Student: The target is 7,8-dihydroneopterin aldolase from Negativicoccus succinicivorans.

Target sequence: MDQIEMKGIAAFGYHGVLPQERELGQRFYADITLETDMTAIGRSDEIADGVNYAEVYQTAQKILMGAPVNTLEALVTNINAAILRAYPLVSAVTTTVYKPSAPVPGPLTHVAVTRREER

Starting minibinder sequence: SNYDYENMTEDEYAALRRKVLKRYAKPYFVAQRAKGSEGGAEAEARLRATEAELKPYQEELKPVRDRLFN

Here is the predicted structure of the unmutated complex.
């Protein structure tokens, strides 16, 4: 399936289970892959005939900066659902959310959760 | 420790924040699991003591967050 990749979407959010995470916030990153048939836009060269990734970027960033959730699993689920709802030409979406400051006992680069969802 | 909050970088903010939250995590989950059982009052007291110890860092980090991410 044809794909659009968006990597390193950064947003400051308050997601997490600890009350102190909810209070202080942290930077999150997201990678999004959109599966979409590009035949129409590839022939017409008209933005309206495909998925506008600038708009998908704003959809994802609004959720990352928005109402806090407890888990990365819920976060990727909410982003995928919003994208599938808003962009009928997207047949599947895969979102990875990265949490570099995850409060785990030892050092690591990040915790990340990936979810693919089909229409 | 004495941190330079006025000049704190995003990486330094993230590091101190992680340190603070790491200290909260265990007492928080112990208290949640002990809620309504024997030892729950003790677990809650330990959580409150940890919160009090770390609160100055939390309060200093809020203006840093606002400067870095607003």
């Amino acid at each position: 399936m044809d794909q659009i990749e968006m990597k390193g979407i950064a947003a400051f959010g308050y997601h997490g289970v600890l009350p102190q995470e909810r209070e202080l916030g942290q930077r999150f990153y997201a990678d999004i892959t959109l599966e979409t048939d590009m035949t129409a836009i590839g022939r017409s060269d008209e933005i309206a005939d495909g998925v506008n990734y600038a708009e998908v970027y704003q959809t994802a960033q609004k959720i990352l900066m928005g109402a806090p959730v407890n888990t990365l699993e819920a976060l990727v689920t909410n982003i995928n659902a919003a994208i599938l709802r808003a962009y009928p030409l997207v047949s599947a979406v895969t979102t990875t959310v990265y949490k570099p400051s995850a409060p785990v006992p030892g050092p690591l680069t990040h915790v990340a959760v990936t979810r693919r969802e089909e229409r | 420790s004495n941190y330079d909050y006025e000049n704190m970088t995003e990486d330094e903010y993230a590091a101190l924040r992680r340190k603070v939250l790491k200290r909260y995590a265990k007492p928080y989950f112990v208290a949640q699991r002990a809620k309504g059982s024997e030892g729950g009052a003790e677990a809650e007291a330990r959580l409150r003591a940890t919160e009090a110890e770390l609160k100055p860092y939390q309060e200093e980090l809020k203006p840093v967050r606002d400067r870095l991410f607003n």

Tutor: All the structures and outcomes here are computed predictions about the interface, and none is measured.

Student: What does the binder edit R18F do in the first round?

Tutor: It ranks about the same, so the starting design remains the reference, the best design so far. In helix 1, the binder's Arg18 rests against target Ser101 and hydrogen-bonds to the backbone of target Pro100. Phenylalanine keeps the Ser101 contact but cannot donate that bond, and binder Lys22 lets go of target Pro105. These losses seem to cost little.

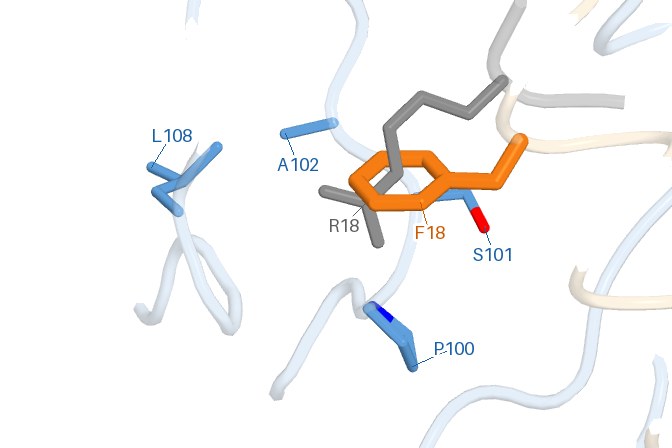
R18F is shown near target Pro100 and Ser101, with the old side chain in gray, the new one in orange and the target's residues in blue. Here and below, any dashes link polar atoms that lie close in one sampled model; the discussion ignores those that don't recur across predictions.

Student: What about R65Y?

Tutor: That variant is far less likely to bind, by the model. Binder Arg65, in helix 2, lies against the target's Phe12 and Tyr14 and hydrogen-bonds to the backbone of its Glu23. The tyrosine variant has no reliable placement, so its contacts are unknown. A long, rigid aromatic side chain may fit poorly where arginine can bend.

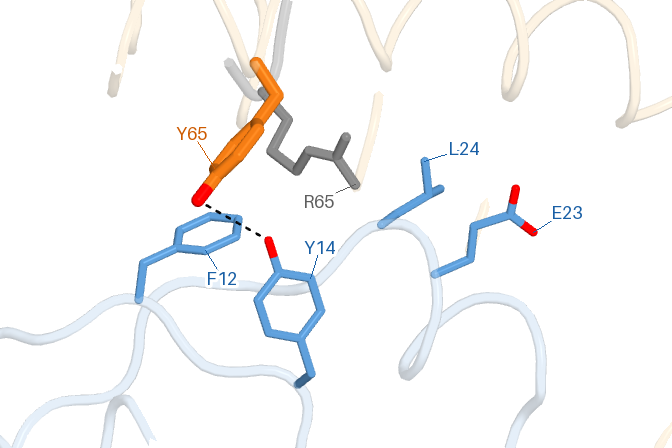
R65Y is shown with target Phe12, Tyr14, Glu23 and Leu24.

Student: And R18P together with L21P?

Tutor: The pair ranks far worse. It removes both the binder's Arg18 and its Leu21, which nestles against target Leu18, Gln20 and Glu21, and no dependable bound arrangement emerges. Proline lacks the backbone hydrogen that a helix uses, so two of them probably distort helix 1, though neither is tested alone.

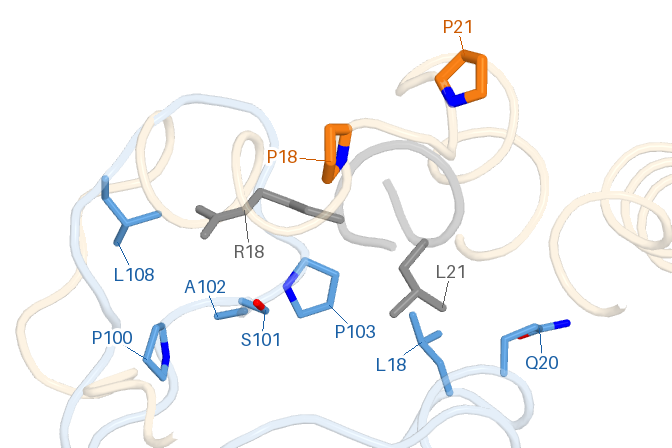
R18P and L21P are overlaid on the earlier design's pose, near target Leu18, Gln20, Pro100 and Ser101.

Student: How do Y24N and A25W fare?

Tutor: Together they are expected to hurt badly. In helix 1, binder Tyr24 leans on target Gln20, while binder Ala25 only grazes target Leu18 and Pro103. The variant cannot be placed with confidence. Tryptophan might crowd a space suited to alanine, or asparagine might offer too little packing surface.

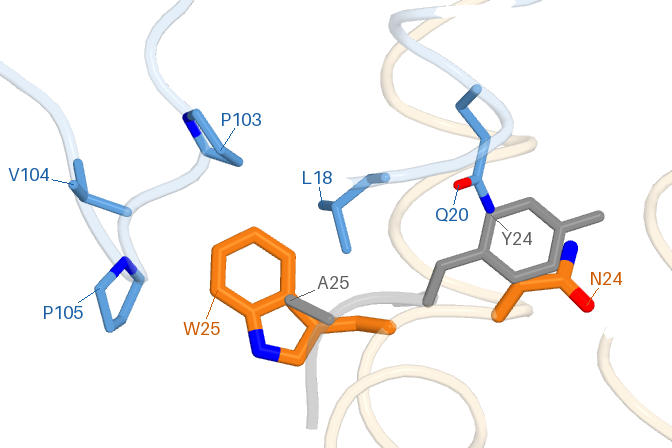
Y24N and A25W appear beside target Leu18, Gln20 and Pro103.

Student: What happens with Y24R and R65I?

Tutor: The ranking hardly moves, and the start is still the reference. Binder Arg24 keeps the contact with target Gln20, adds a hydrogen bond to it and touches target Pro19. Binder Ile65 gives up target Tyr14 and the Glu23 backbone bond, but sits against target Phe12 and Leu24. Nonpolar packing may substitute for what arginine does there, although one edit could be offsetting the other.

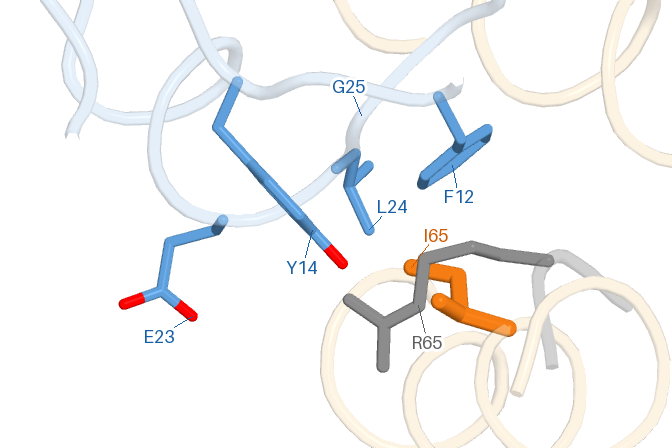
R65I is drawn among target Phe12, Tyr14, Glu23 and Leu24.

Student: What does R65D do?

Tutor: It is predicted to destabilize the complex greatly, and no trustworthy pose remains. Aspartate is probably too short and polar to cover the target's Phe12 and Tyr14 as arginine does. It would also bring a negative charge close to target Glu23.

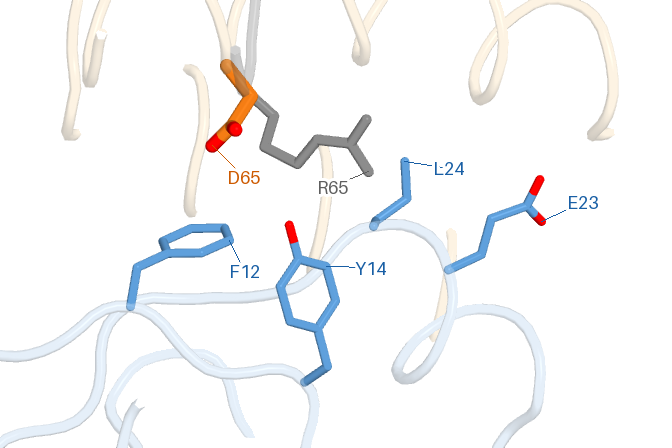
R65D is overlaid on the earlier design's pose, beside target Phe12, Tyr14 and Glu23.

Student: How about K22V with Q58V?

Tutor: This pair ranks better and becomes the reference, so both edits carry forward. In helix 1, binder Lys22 touches target Pro105 and bonds to its backbone, whereas Val22 lies against both Pro103 and Pro105. In helix 2, binder Gln58 meets target Gln20 and hydrogen-bonds to Glu23, whereas Val58 meets target Leu24. Binder Arg18 also gains a bond to the backbone of target Val104.

Each valine trades a hydrogen bond for nonpolar contact, which plausibly suits proline rings and leucine. This round cannot tell us which edit matters more.

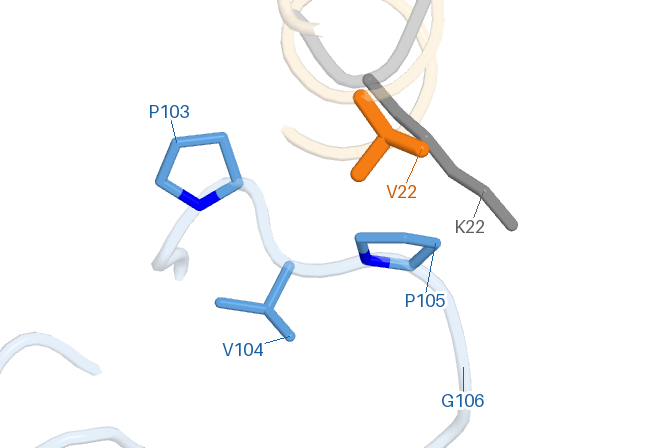
K22V is shown beside target Pro103, Val104 and Pro105.

Student: What if that design takes V58I?

Tutor: It is about as likely to bind, by the model, so valine stays. Binder Ile58 keeps the contact with target Leu24 and also reaches target Gln20, while binder Tyr24 gains a hydrogen bond to that glutamine. There seems to be room for the extra carbon, but the added contacts bring no clear benefit.

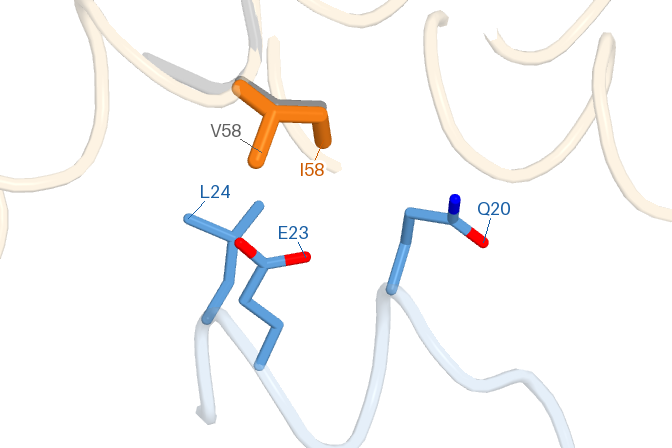
V58I appears with target Gln20, Glu23 and Leu24.

Student: And V22A with F29Y?

Tutor: They are expected neither to help nor to hurt, and are not kept. Binder Ala22 retains target Pro103 but loses Pro105. Further along helix 1, binder Phe29 touches target Val17 and Leu18, while Tyr29 touches only Val17. Binder Arg18 gains a bond to the backbone of target Leu108, which might make up for the thinner packing.

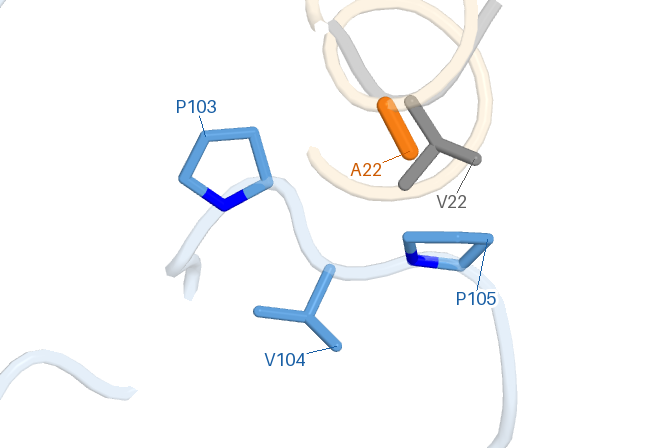
V22A is drawn next to target Pro103, Val104 and Pro105.

Student: What comes of L21Q and V58Y?

Tutor: The combination is less likely to bind, by the model. Binder Leu21 spans target Leu18, Gln20 and Glu21, but Gln21 keeps only Gln20. Binder Tyr58 holds on to target Leu24 and adds Gln20, as isoleucine does harmlessly. That suggests the lost leucine packing is the problem, though tyrosine's bulk could also contribute.

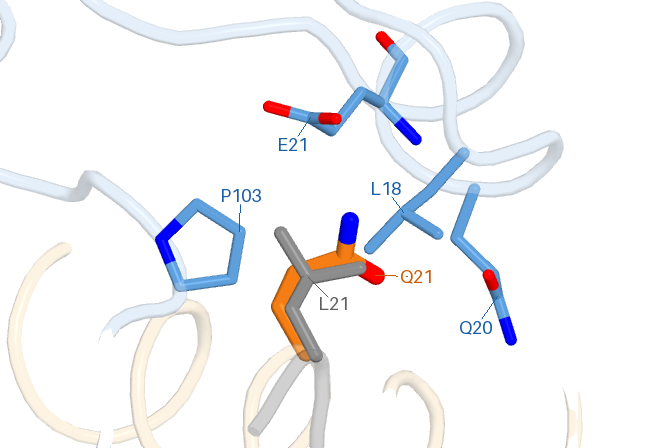
L21Q is shown among target Leu18, Gln20 and Glu21.

Student: How does R65H compare?

Tutor: It ranks about level with the reference, which stays as it is. Here binder Arg65 touches target Phe12 and bonds to the Glu23 backbone. His65 loses that bond, but contacts target Phe12, Tyr14 and Leu24 and hydrogen-bonds to Tyr14. Its compact ring apparently makes an even trade where tyrosine's larger one does not.

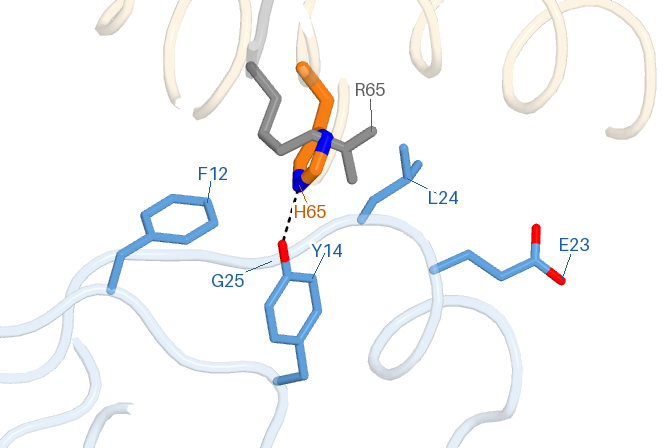
R65H appears beside target Phe12, Tyr14, Glu23 and Leu24.

Student: What about G39N and F69Y?

Tutor: Predicted stability is essentially unchanged, and neither edit carries forward. Both are in helix 2. Binder position 39 makes no lasting contact with the target as glycine or asparagine. Binder Tyr69 lies against target Phe12 and Arg27 just as Phe69 does, so the shared ring probably does the work.

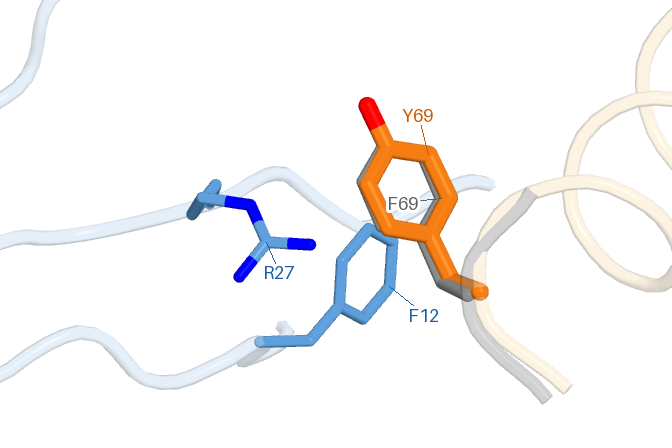
F69Y is drawn with target Phe12 and Arg27.

Student: What does R17S do?

Tutor: It makes the design far more likely to bind, by the model, and this variant becomes the reference. Binder Arg17, in helix 1, touches target Gln26 and bonds to the backbone of Gly25, while Ser17 only brushes target Leu24 and Gly25. Elsewhere, binder Tyr13 now meets target Phe12, and binder Arg65 meets target Tyr14 and Leu24.

Serine's own contacts do not explain such a large gain. Perhaps removing a bulky side chain lets its neighbors settle more closely onto the target.

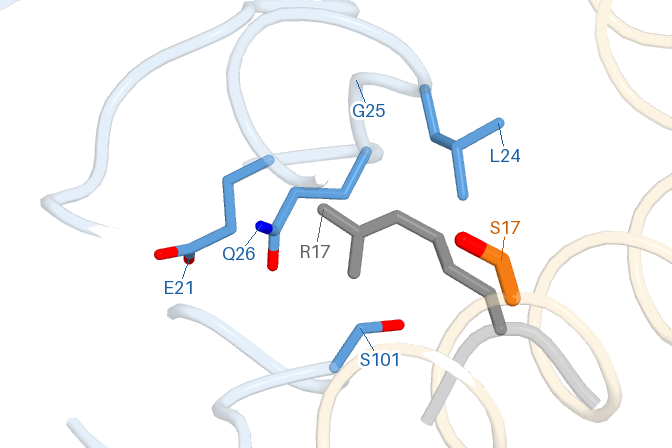
R17S is shown near target Leu24, Gly25 and Gln26.

Student: And A14M combined with R65E?

Tutor: They are predicted to destabilize the complex severely. Binder Ala14, in helix 1, scarcely reaches target Ser101, whereas Met14 presses on target Phe12, Gln26 and Arg27. Binder Glu65 keeps target Phe12 and Tyr14 and bonds to Tyr14 and the Gly25 backbone, but loses target Leu24 and the Glu23 backbone bond. Binder Tyr13 shifts its backbone bond from target Leu24 to Gly25.

Contacts remain plentiful, so the trouble may be a negative charge near target Glu23, as suspected for aspartate. Crowding by methionine is also possible.

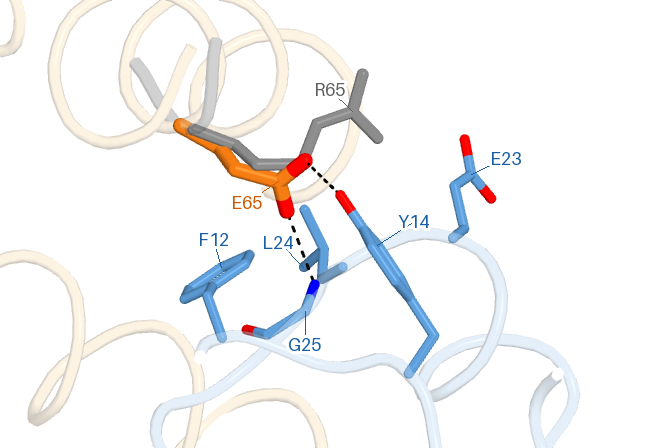
R65E appears among target Phe12, Tyr14, Glu23 and Gly25.

Student: How does Y24L turn out?

Tutor: It is expected to help, and it joins the reference. Binder Tyr24 touches target Leu18, Pro19 and Gln20, while the leucine touches only Gln20. However, binder Glu51 gains a hydrogen bond to that glutamine, and binder Leu21 picks up target Leu18 as binder Phe29 releases it. Leucine is smaller and favors helices, so it may let the surrounding residues fit this patch better.

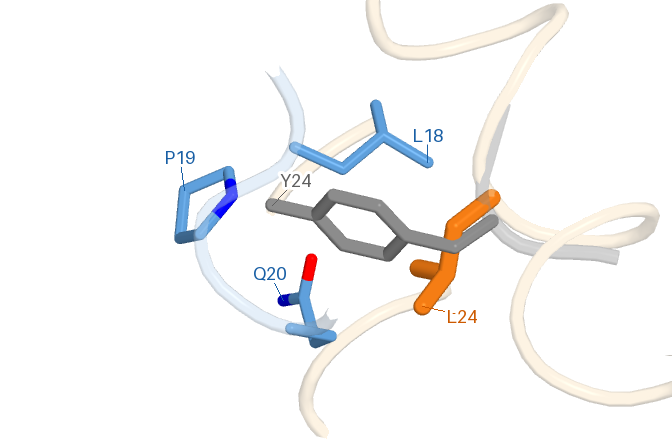
Y24L is drawn beside target Leu18, Pro19 and Gln20.

Student: What happens with V58N?

Tutor: It ranks worse, so valine remains. Binder Val58 sits against target Glu23 and Leu24, whereas Asn58 only skims them and Gln20. Binder Glu59 is no longer close to the like charge of target Glu23, but that does not rescue the variant. As a lone edit, this supports the idea that position 58 benefits from nonpolar packing.

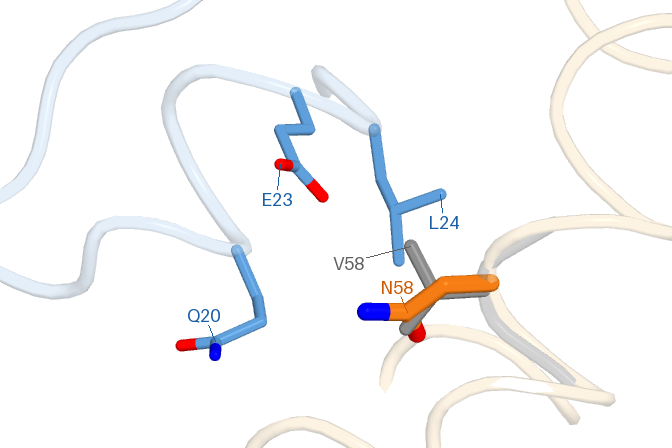
V58N is shown with target Gln20, Glu23 and Leu24.

Student: Which design ranks best overall?

Tutor: The one carrying R17S, K22V, Y24L and Q58V. It ranks far better than the start, and its interface is predicted with confidence.

Its sequence is: SNYDYENMTEDEYAALSRKVLVRLAKPYFVAQRAKGSEGGAEAEARLRATEAELKPYVEELKPVRDRLFN

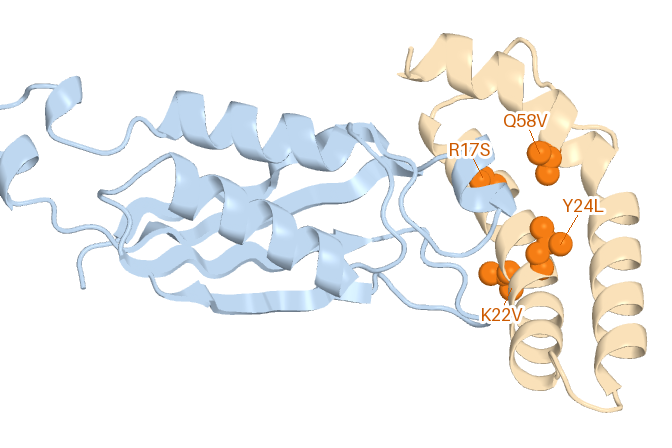
The whole final complex is shown with the target in pale blue, the binder in pale orange and the side chains that differ from the start as orange spheres.

Student: So what does this target want from a binder?

Tutor: The predictions favor modestly sized nonpolar side chains against its exposed leucines and prolines. In helix 1, that means binder Leu21 by target Leu18, binder Leu24 by target Gln20, and binder Val22 by target Pro103 and Pro105, although alanine at 22 is tolerated alongside F29Y. They strongly prefer small serine to arginine at binder position 17. Around these, the binder's Tyr28 and Phe29 cover target Val17, its Tyr13 and Arg18 bond to the target's backbone, and its Glu10 forms a salt bridge with target Arg27.

In helix 2, they favor valine or isoleucine at binder position 58 against target Leu24, and arginine or histidine at 65 against target Phe12 and Tyr14. Either phenylalanine or tyrosine serves at 69, and binder Lys62 pairs with target Glu23.

They disfavor aspartate or tyrosine at binder position 65 and asparagine at 58. On the less certain evidence of paired edits, they also argue against prolines in helix 1, bulky residues at 14 or 25, glutamine at 21 and glutamate at 65. Throughout, a side chain's fit and charge appear to matter more than how many contacts it adds.